# Reshaping a minibinder for a Hymenobacter transposase-like protein

The target is a Tc1-like transposase DDE domain-containing protein from Hymenobacter.

Target sequence: MRSAHVEALAQRPDVARFHFLDETGRRLGYARRYGRARGGRRVGGAVPLRRPARSLTLIGALSVRGLHGAHVLEGPLNQHRFPLYIARILAPQLRRGDVLVLDNLRVHHLPGLGEWLARRGVEVLFLPPYSPDFTPIEQAGSKLKTKLRHAQARTRGALQEALHPAIAWITDPDAKAWFNHCAYHVNRS

Starting binder sequence: SKEEIYDEYMEELEDYIEESGKDYSSRKLFSVATKIDELVEELLSGELTEESKEKLEKDFKKLN

Predicted structure:
Amino acid sequence: MRSAHVEALAQRPDVARFHFLDETGRRLGYARRYGRARGGRRVGGAVPLRRPARSLTLIGALSVRGLHGAHVLEGPLNQHRFPLYIARILAPQLRRGDVLVLDNLRVHHLPGLGEWLARRGVEVLFLPPYSPDFTPIEQAGSKLKTKLRHAQARTRGALQEALHPAIAWITDPDAKAWFNHCAYHVNRS
Amino acid sequence: SKEEIYDEYMEELEDYIEESGKDYSSRKLFSVATKIDELVEELLSGELTEESKEKLEKDFKKLN
């Protein structure tokens, strides 16, 4: 069931200008370094291990025109990475009149974000907190994960390179279908 | 192009922040991004001066 807040957003005349942002963590394939258990004469001796699998953040925004600003960040999203991603990667791909739609994660509540984007003609909207509603970008994310599964990238750069052909798989019809599925209706005459 | 020059300066900002190890507010980061955008406009108009370069360096130092 959709909240009254989400229904109000879906009734806006500018839904075709909505850009739903999301991010997802990803662990690269990383050969596990394994020392022998207690008593092992080769603990650490064969390999200096102890590095956890690398954590990356895959981030982007979906509009009816496809995926924008798809990018791979090294590490989790934080108070420095998110504003820099917005300013360097995403905002240059947005136009005056566009709307950026964010969920209520703490990292998305950046002091100054709304003001900065407003000067560029971009409005920021927040989804209601604790909403179970799916957004169009969650479906794009699922498709991208399926397509990227076989790349087996071992570095951030390799994963970034694999995104180029994977982004092409997010077509305009896909994006419109996902918008309509989530009741952000965009194919009306 | 404007996008290439802008991206180059934004990359320098990212490097500066990472090397400094300091915690910066997002308002400050957006303020510097605005100033980089203004500098790129001066570059493209052919009006970039030594004063403008020094002003940018000052703005990076204000991050501290």
């Amino acid at each position: 069931m959709r909240s009254a807040h989400v229904e109000a957003l879906a009734q806006r005349p500018d839904v075709a200008r909505f850009h739903f942002l999301d991010e997802t963590g990803r662990r690269l394939g990383y050969a596990r370094r394994y020392g022998r258990a207690r008593g092992g004469r080769r603990v650490g001796g064969a390999v200096p291990l102890r590095r956890p699998a690398r954590s990356l953040t895959l981030i982007g925004a979906l509009s009816v025109r496809g995926l924008h600003g798809a990018h791979v960040l090294e590490g989790p999203l934080n108070q420095h990475r998110f504003p820099l991603y917005i300013a360097r990667i995403l905002a240059p791909q947005l136009r005056r009149g566009d709307v950026l739609v964010l969920d209520n994660l703490r990292v998305h509540h950046l002091p100054g974000l709304g003001e900065w984007l407003a000067r560029r003609g971009v409005e920021v909207l927040f989804l209601p907190p604790y909403s179970p509603d799916f957004t169009p970008i969650e479906q794009a994310g699922s498709k991208l994960k399926t397509k990227l599964r076989h790349a087996q990238a071992r570095t951030r750069g390799a994963l970034q390179e694999a995104l180029h052909p994977a982004i092409a798989w997010i077509t305009d019809p896909d994006a419109k279908a996902w918008f309509n599925h989530c009741a952000y209706h965009v194919n009306r005459s | 192009s404007k996008e290439e020059i802008y991206d180059e300066y934004m990359e320098e900002l990212e490097d500066y922040i990472e090397e400094s190890g300091k915690d910066y507010s997002s308002r400050k980061l957006f303020s510097v991004a605005t100033k980089i955008d203004e500098l790129v406009e001066e570059l493209l108009s052919g009006e970039l001066t030594e004063e403008s370069k020094e002003k940018l360096e000052k703005d990076f130092k204000k991050l501290n």

Every structure and outcome here was computed, and none was measured.

## The binder's loop and the target's Arg88

The first design put glutamine in place of Tyr24, methionine in place of Ser26 and glutamine in place of Leu29. Tyr24 and Leu29 had rested against target His80, and Ser26 against target Pro83 and Leu110. Predicted binding was much weaker, with no reliable placement of the binder. Polar replacements beside His80 or crowding at position 26 could have been responsible.

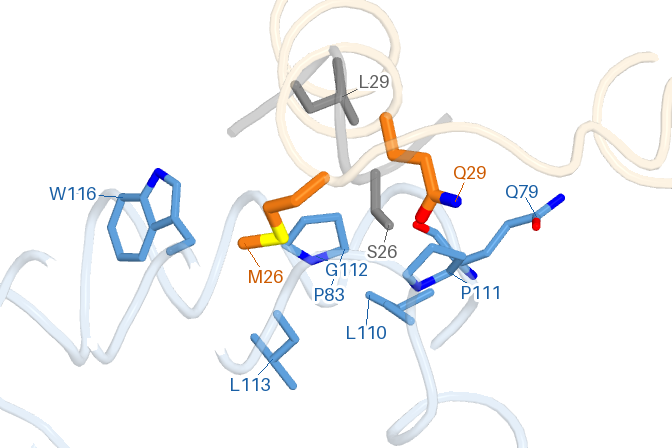
Methionine for Ser26 and glutamine for Leu29 near target Pro83 and Leu110, with old side chains gray, new ones orange and target residues blue. Only one of the repeated predictions is pictured each time, with dashes for its possible hydrogen bonds; the text follows the consensus of the predictions, so the two can differ.

Design 2 had glutamate in place of Asp7, a first-helix residue that formed a salt bridge with target Arg88. Computed binding went down. The longer acid still touched Arg88 but lost the bridge, suggesting less suitable geometry in this setting, and a new bridge from binder Asp37 to target Arg120 did not compensate.

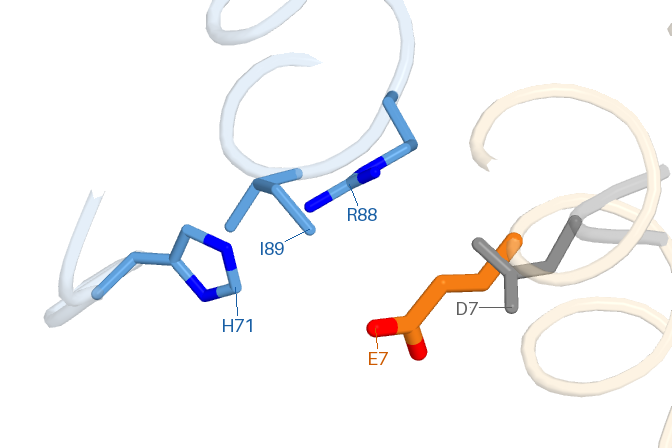
Glutamate for Asp7 near target Arg88 and Ile89.

In design 3, glutamate took the place of Met10, which also lay against target Arg88. The substitution was predicted to be severely damaging, and the binding mode became uncertain. Arginine has a hydrocarbon stem as well as a charged tip, and methionine probably covered that stem better than another acid could.

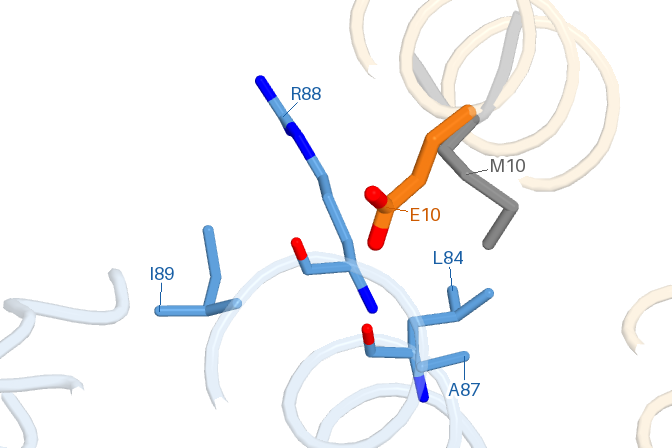
Glutamate for Met10, overlaid on the earlier pose, near target Ala87 and Arg88.

## The second helix and the target's Trp116

Design 4 carried serine in place of Thr34, whose hydrogen-bond partner was target Trp116. It was superior by the score and became the running best. Serine kept the bond, and binder Glu18 gained a salt bridge to target Arg81. Removing threonine's methyl group may have let the helices settle more comfortably.

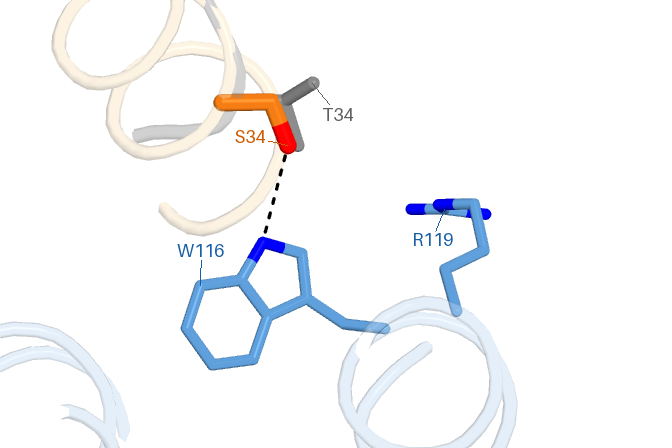
Serine for Thr34 beside target Trp116 and Arg119.

Design 5 combined glutamate in place of Asp23, valine in place of Arg27 and methionine in place of Phe30. Asp23 had hydrogen-bonded to target Gln79 and His80, Arg27 had paired with target Glu115, and Phe30 had nestled among target Pro83, Leu110, Leu113 and Trp116. Computed binding fell steeply, leaving no dependable pose. Losing both a charge pair and a well-enclosed ring was a plausible cause.

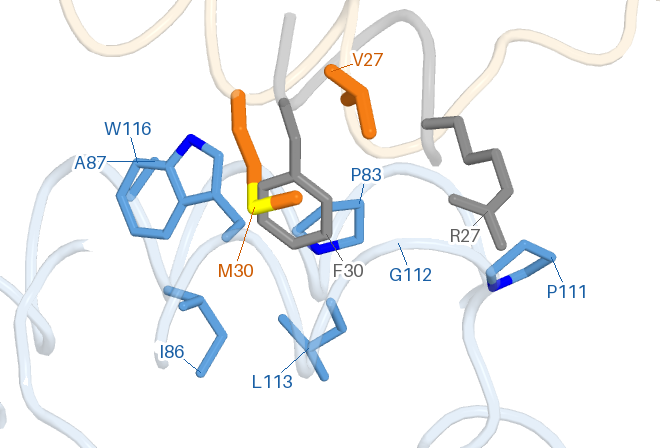
Methionine for Phe30 and valine for Arg27 near target Pro83, Pro111 and Trp116.

Design 6 used glutamate in place of Asp23, alanine in place of Ser26 and glutamate in place of Lys53. Asp23 had bonded to target Gln79 and His80, and Ser26 to the backbone of target Pro111; Lys53, on the third helix, had no lasting contact. The design was far inferior by the score and could not be placed reliably, so its contacts offered no explanation.

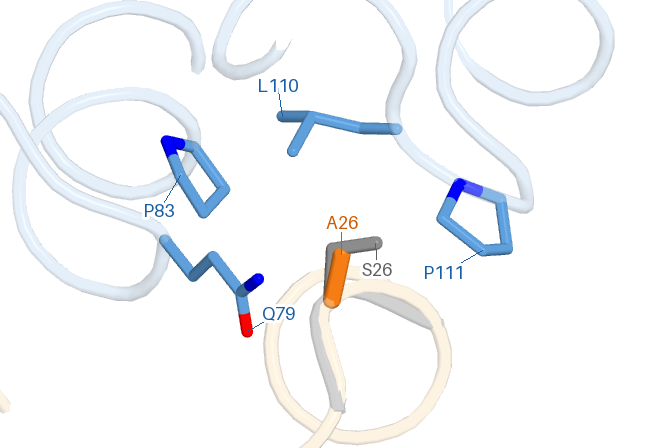
Alanine for Ser26 near target Pro83, Leu110 and Pro111.

## Both helices, from the target's His80 to Trp116

Design 7 introduced alanine in place of Met10, isoleucine in place of Glu14, methionine in place of Tyr24 and leucine in place of Phe30. On the target, the first two had touched Arg88, Tyr24 had touched His80, and Phe30 had filled the hydrophobic patch by Trp116. Predicted binding was far weaker. The binder shifted, with its acids turning toward target Arg81. Ala10 and Met24 only grazed their partners, Ile14 could form no salt bridge, and Leu30 covered less of the patch, all consistent with a looser fit.

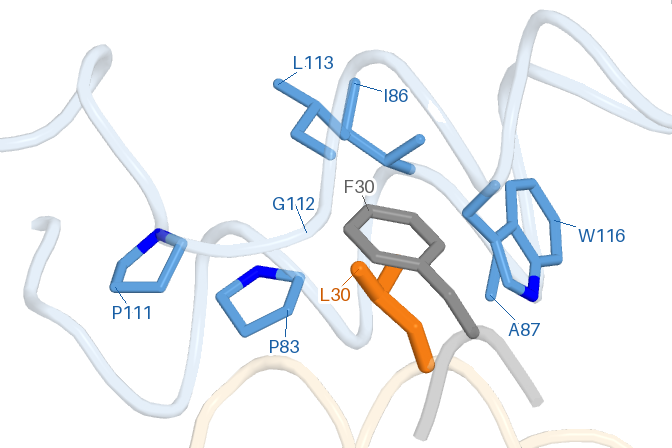
Leucine for Phe30 among target Pro83, Leu113 and Trp116.

Design 8 had only aspartate in place of Glu14, which had leaned on target Leu84 and Arg88 and formed a salt bridge with the latter. Computed binding dropped sharply. Aspartate kept the bridge but no longer packed against Arg88, and binder Asp23 lost its bond to target His80. Glutamate's extra methylene apparently mattered, since the same charge alone was insufficient.

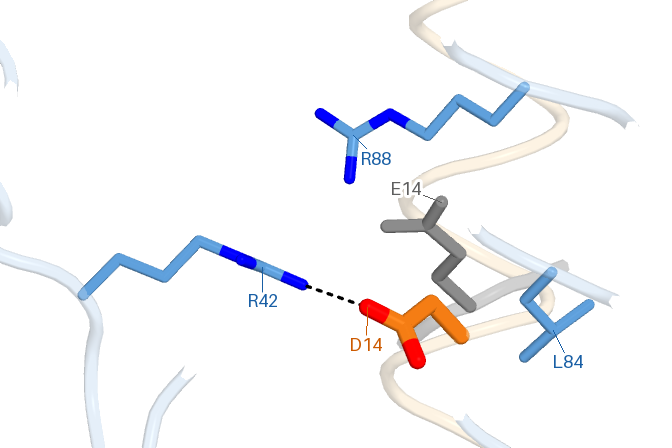
Aspartate for Glu14 beside target Leu84 and Arg88.

Design 9 put isoleucine in place of Glu14, glutamate in place of both Asp23 and Arg27, and arginine in place of Phe30. The original residues had engaged target Arg88, His80, Glu115 and Trp116, respectively. The set was predicted to be highly damaging, and no clear binding mode emerged. It probably brought like charges together at target Glu115 and forced a charge into a nonpolar patch.

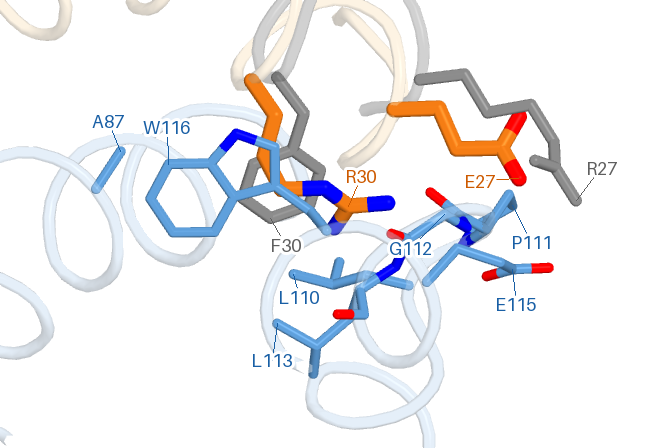
Arginine for Phe30 and glutamate for Arg27, overlaid on the earlier pose, near target Glu115 and Trp116.

Design 10 placed tyrosine in place of Leu13, lysine in place of Glu18 and tyrosine in place of Phe30. Leu13 had touched target Leu84, Glu18 had paired with target Arg81, and Phe30 had sat beside target Trp116. Predicted binding was much weaker and the pose uncertain. Charge reversal near Arg81, extra bulk at position 13 or a buried hydroxyl at position 30 could each have contributed.

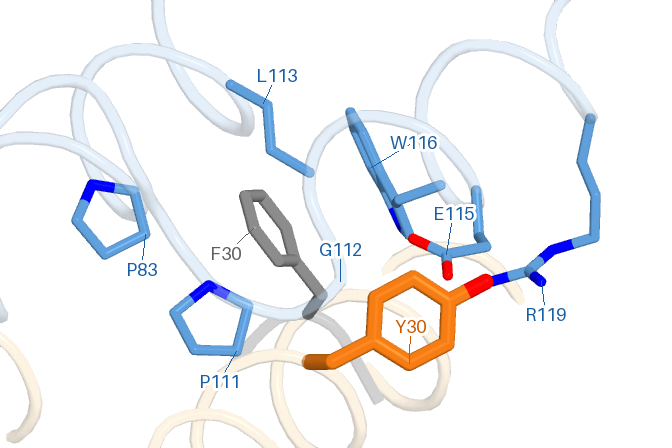
Tyrosine for Phe30, overlaid on the earlier pose, near target Pro83, Leu113 and Trp116.

Design 11 had phenylalanine in place of Leu13 and glutamine in place of both Glu14 and Leu29. These had contacted target Leu84, Arg88 and His80, respectively. It proved far inferior by the score, without a trustworthy pose. Glutamine matches glutamate's length but lacks its charge, so a lost salt bridge was one likely cost.

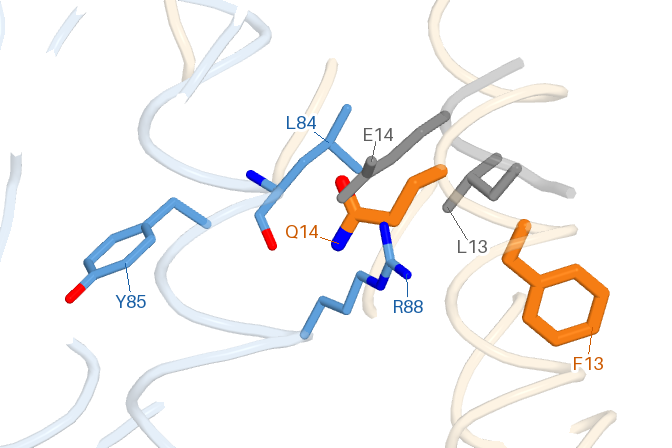
Glutamine for Glu14 and phenylalanine for Leu13, overlaid on the earlier pose, near target Leu84 and Arg88.

Design 12 brought lysine in place of Glu18, asparagine in place of Ser26 and methionine in place of Phe30. Glu18 had paired with target Arg81, while the other two had shared target Pro83 and Leu110. Computed binding went down a long way, and the binder found no convincing position. Flexible methionine may have been a poor stand-in for a flat ring, though the substitutions could not be separated.

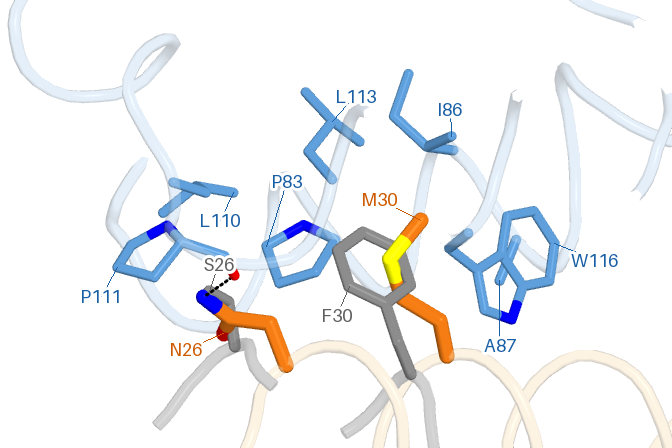
Methionine for Phe30 and asparagine for Ser26 near target Pro83, Leu110 and Trp116.

Design 13 combined glutamine in place of Glu11, alanine in place of Ser26, threonine in place of Ser34 and glutamate in place of Lys55. The first three had bonded to target Arg88, Pro111 and Trp116, respectively; Lys55 had no regular partner. Predicted binding was far weaker. All three polar links disappeared, as did binder Tyr6's bond to target Ala87, and together these losses probably loosened both helices.

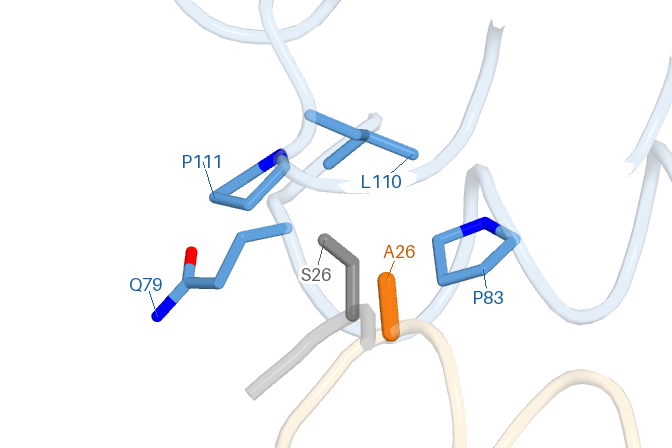
Alanine for Ser26 beside target Pro83 and Leu110.

## The loop and second helix along the target's Gln79 to Ala87

Design 14 isolated glutamate in place of Asp23, the loop residue bonded to target Gln79 and His80. This was predicted to be tolerated, scoring about level with the running best, which stayed unchanged. Glutamate exchanged the hydrogen bonds for packing against His80, apparently an even trade. By itself it was therefore unlikely to explain designs 5, 6 and 9.

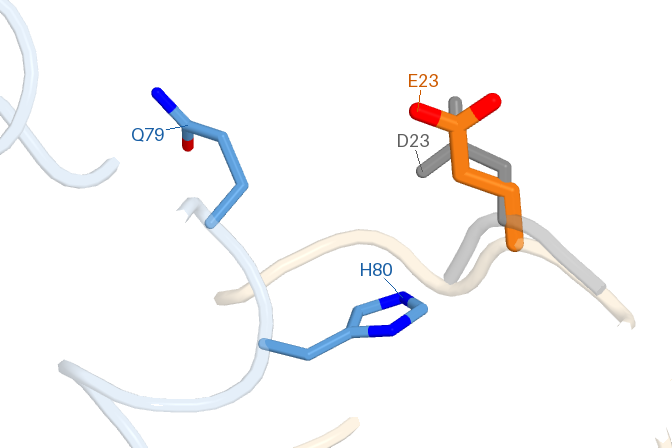
Glutamate for Asp23 beside target Gln79 and His80.

Design 15 had glutamate in place of both Asp7 and Asp23, alanine in place of Ser26 and phenylalanine in place of Ala33. The first three had contacted target Arg88, His80 and Pro111, respectively, while Ala33 had scarcely reached target Ala87 and Trp116. Predicted binding was stronger, and this became the running best.

Phe33 spread across target Pro83, Leu84, Ala87 and Trp116. Glu7 and Glu23 formed salt bridges with target Arg88 and Arg81, and Ala26's backbone bonded to target Gln79, although the first helix gave up some packing. Filling unused hydrophobic space with Phe33 was an attractive explanation, since the other substitutions had brought no gain in earlier designs, but it was never tested alone.

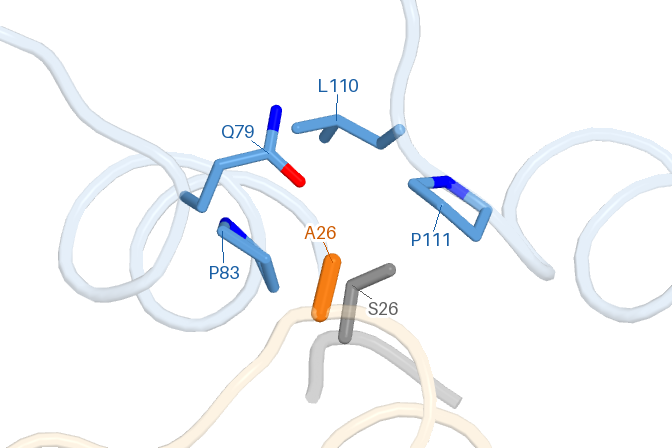
Alanine for Ser26 near target Gln79 and Leu110.

Design 16 used tyrosine in place of Arg27, arginine in place of Leu29 and alanine in place of Asp37. Arg27 had touched target Pro111, Leu29 had covered target His80, Pro83 and Leu84, and Asp37 had bonded to target Trp116 and Arg120. Computed binding plunged, with no credible pose. Placing a charge on a largely nonpolar surface while removing a salt bridge probably contributed.

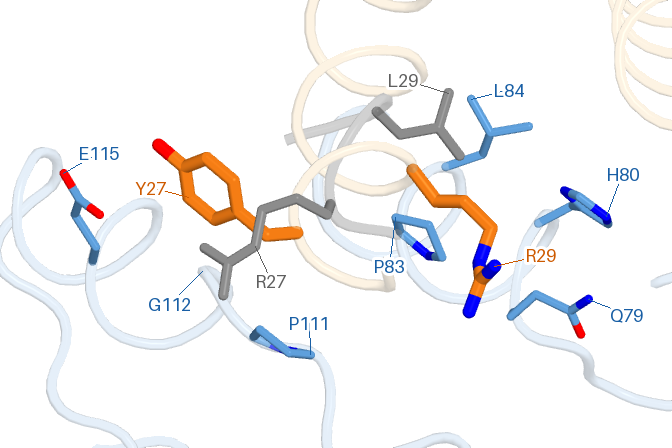
Arginine for Leu29 and tyrosine for Arg27 near target His80, Pro83 and Pro111.

Design 17 put phenylalanine in place of Ile17, methionine in place of Lys22, alanine in place of Glu23 and arginine in place of Phe30. Ile17 had touched target Leu84, Lys22 had brushed target His80, Glu23 had paired with target Arg81, and Phe30 had lain against target Trp116. The combination was predicted to be very damaging and left the placement unresolved. As in design 9, arginine seemed ill suited to the hydrophobic patch.

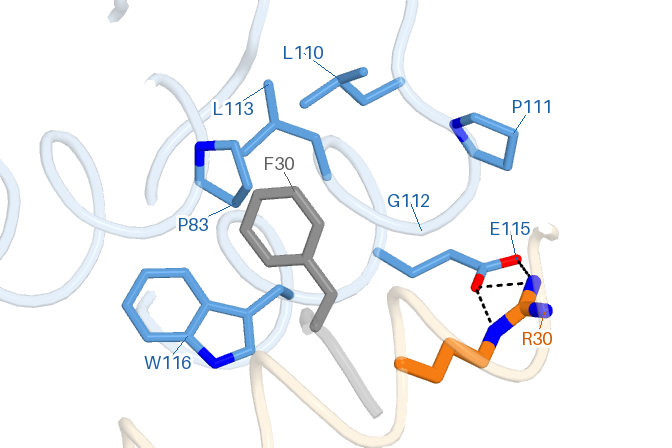
Arginine for Phe30 near target Pro83, Leu113 and Trp116.

## Positions outside the contact surface

Design 18 carried aspartate in place of Ser1, asparagine in place of Ser31 and alanine in place of Leu43, none of which had steadily touched the target. It was superior by the score and became the running best. The new residues made no lasting contacts either, so the interface did not explain the gain.

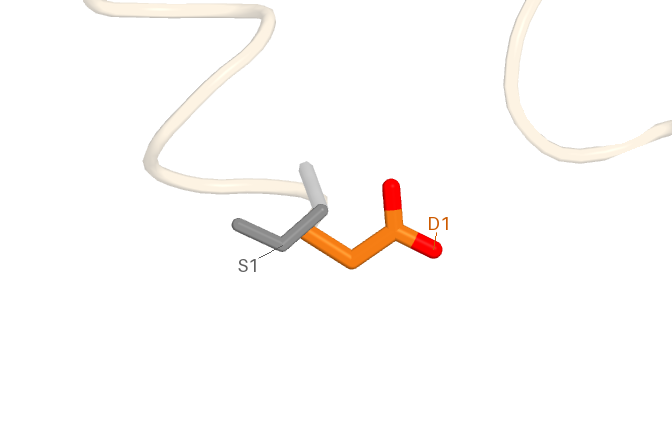
Aspartate for Ser1, with no target residue close enough to be drawn.

## What the target favors

Design 18 was the best overall, retaining the substitutions of designs 4 and 15. Its predicted binding was far stronger than the starting binder's, and its interface was modelled with confidence.

Final binder sequence: DKEEIYEEYMEELEDYIEESGKEYSARKLFNVFSKIDELVEEALSGELTEESKEKLEKDFKKLN

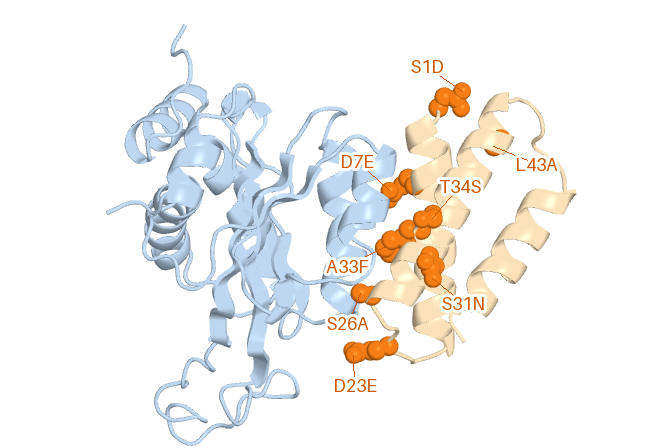
The final complex, with the target pale blue, the binder pale orange and side chains that differ from the start as orange spheres.

The predictions favored a hydrophobic center, with binder Leu29, Phe30 and Phe33 covering the target surface from Pro83 and Leu84 to Trp116. Small residues suited binder positions 26 and 34. Around that center, they favored acids facing the target's arginines: binder positions 7, 11 and 14 toward Arg88, 23 toward Arg81, and 37 toward Arg120. Binder Met10 packed on target Arg88, and binder Arg27 complemented target Glu115.

The clearest things to avoid, from single substitutions, were an acid at binder position 10 and a shortened acid at position 14. Every design that replaced Phe30 or made Leu29 polar also had much weaker predicted binding, though always alongside other changes. Glu7 and Ala26 appeared in both superior and inferior designs, so their value seemed to depend on the accompanying substitutions.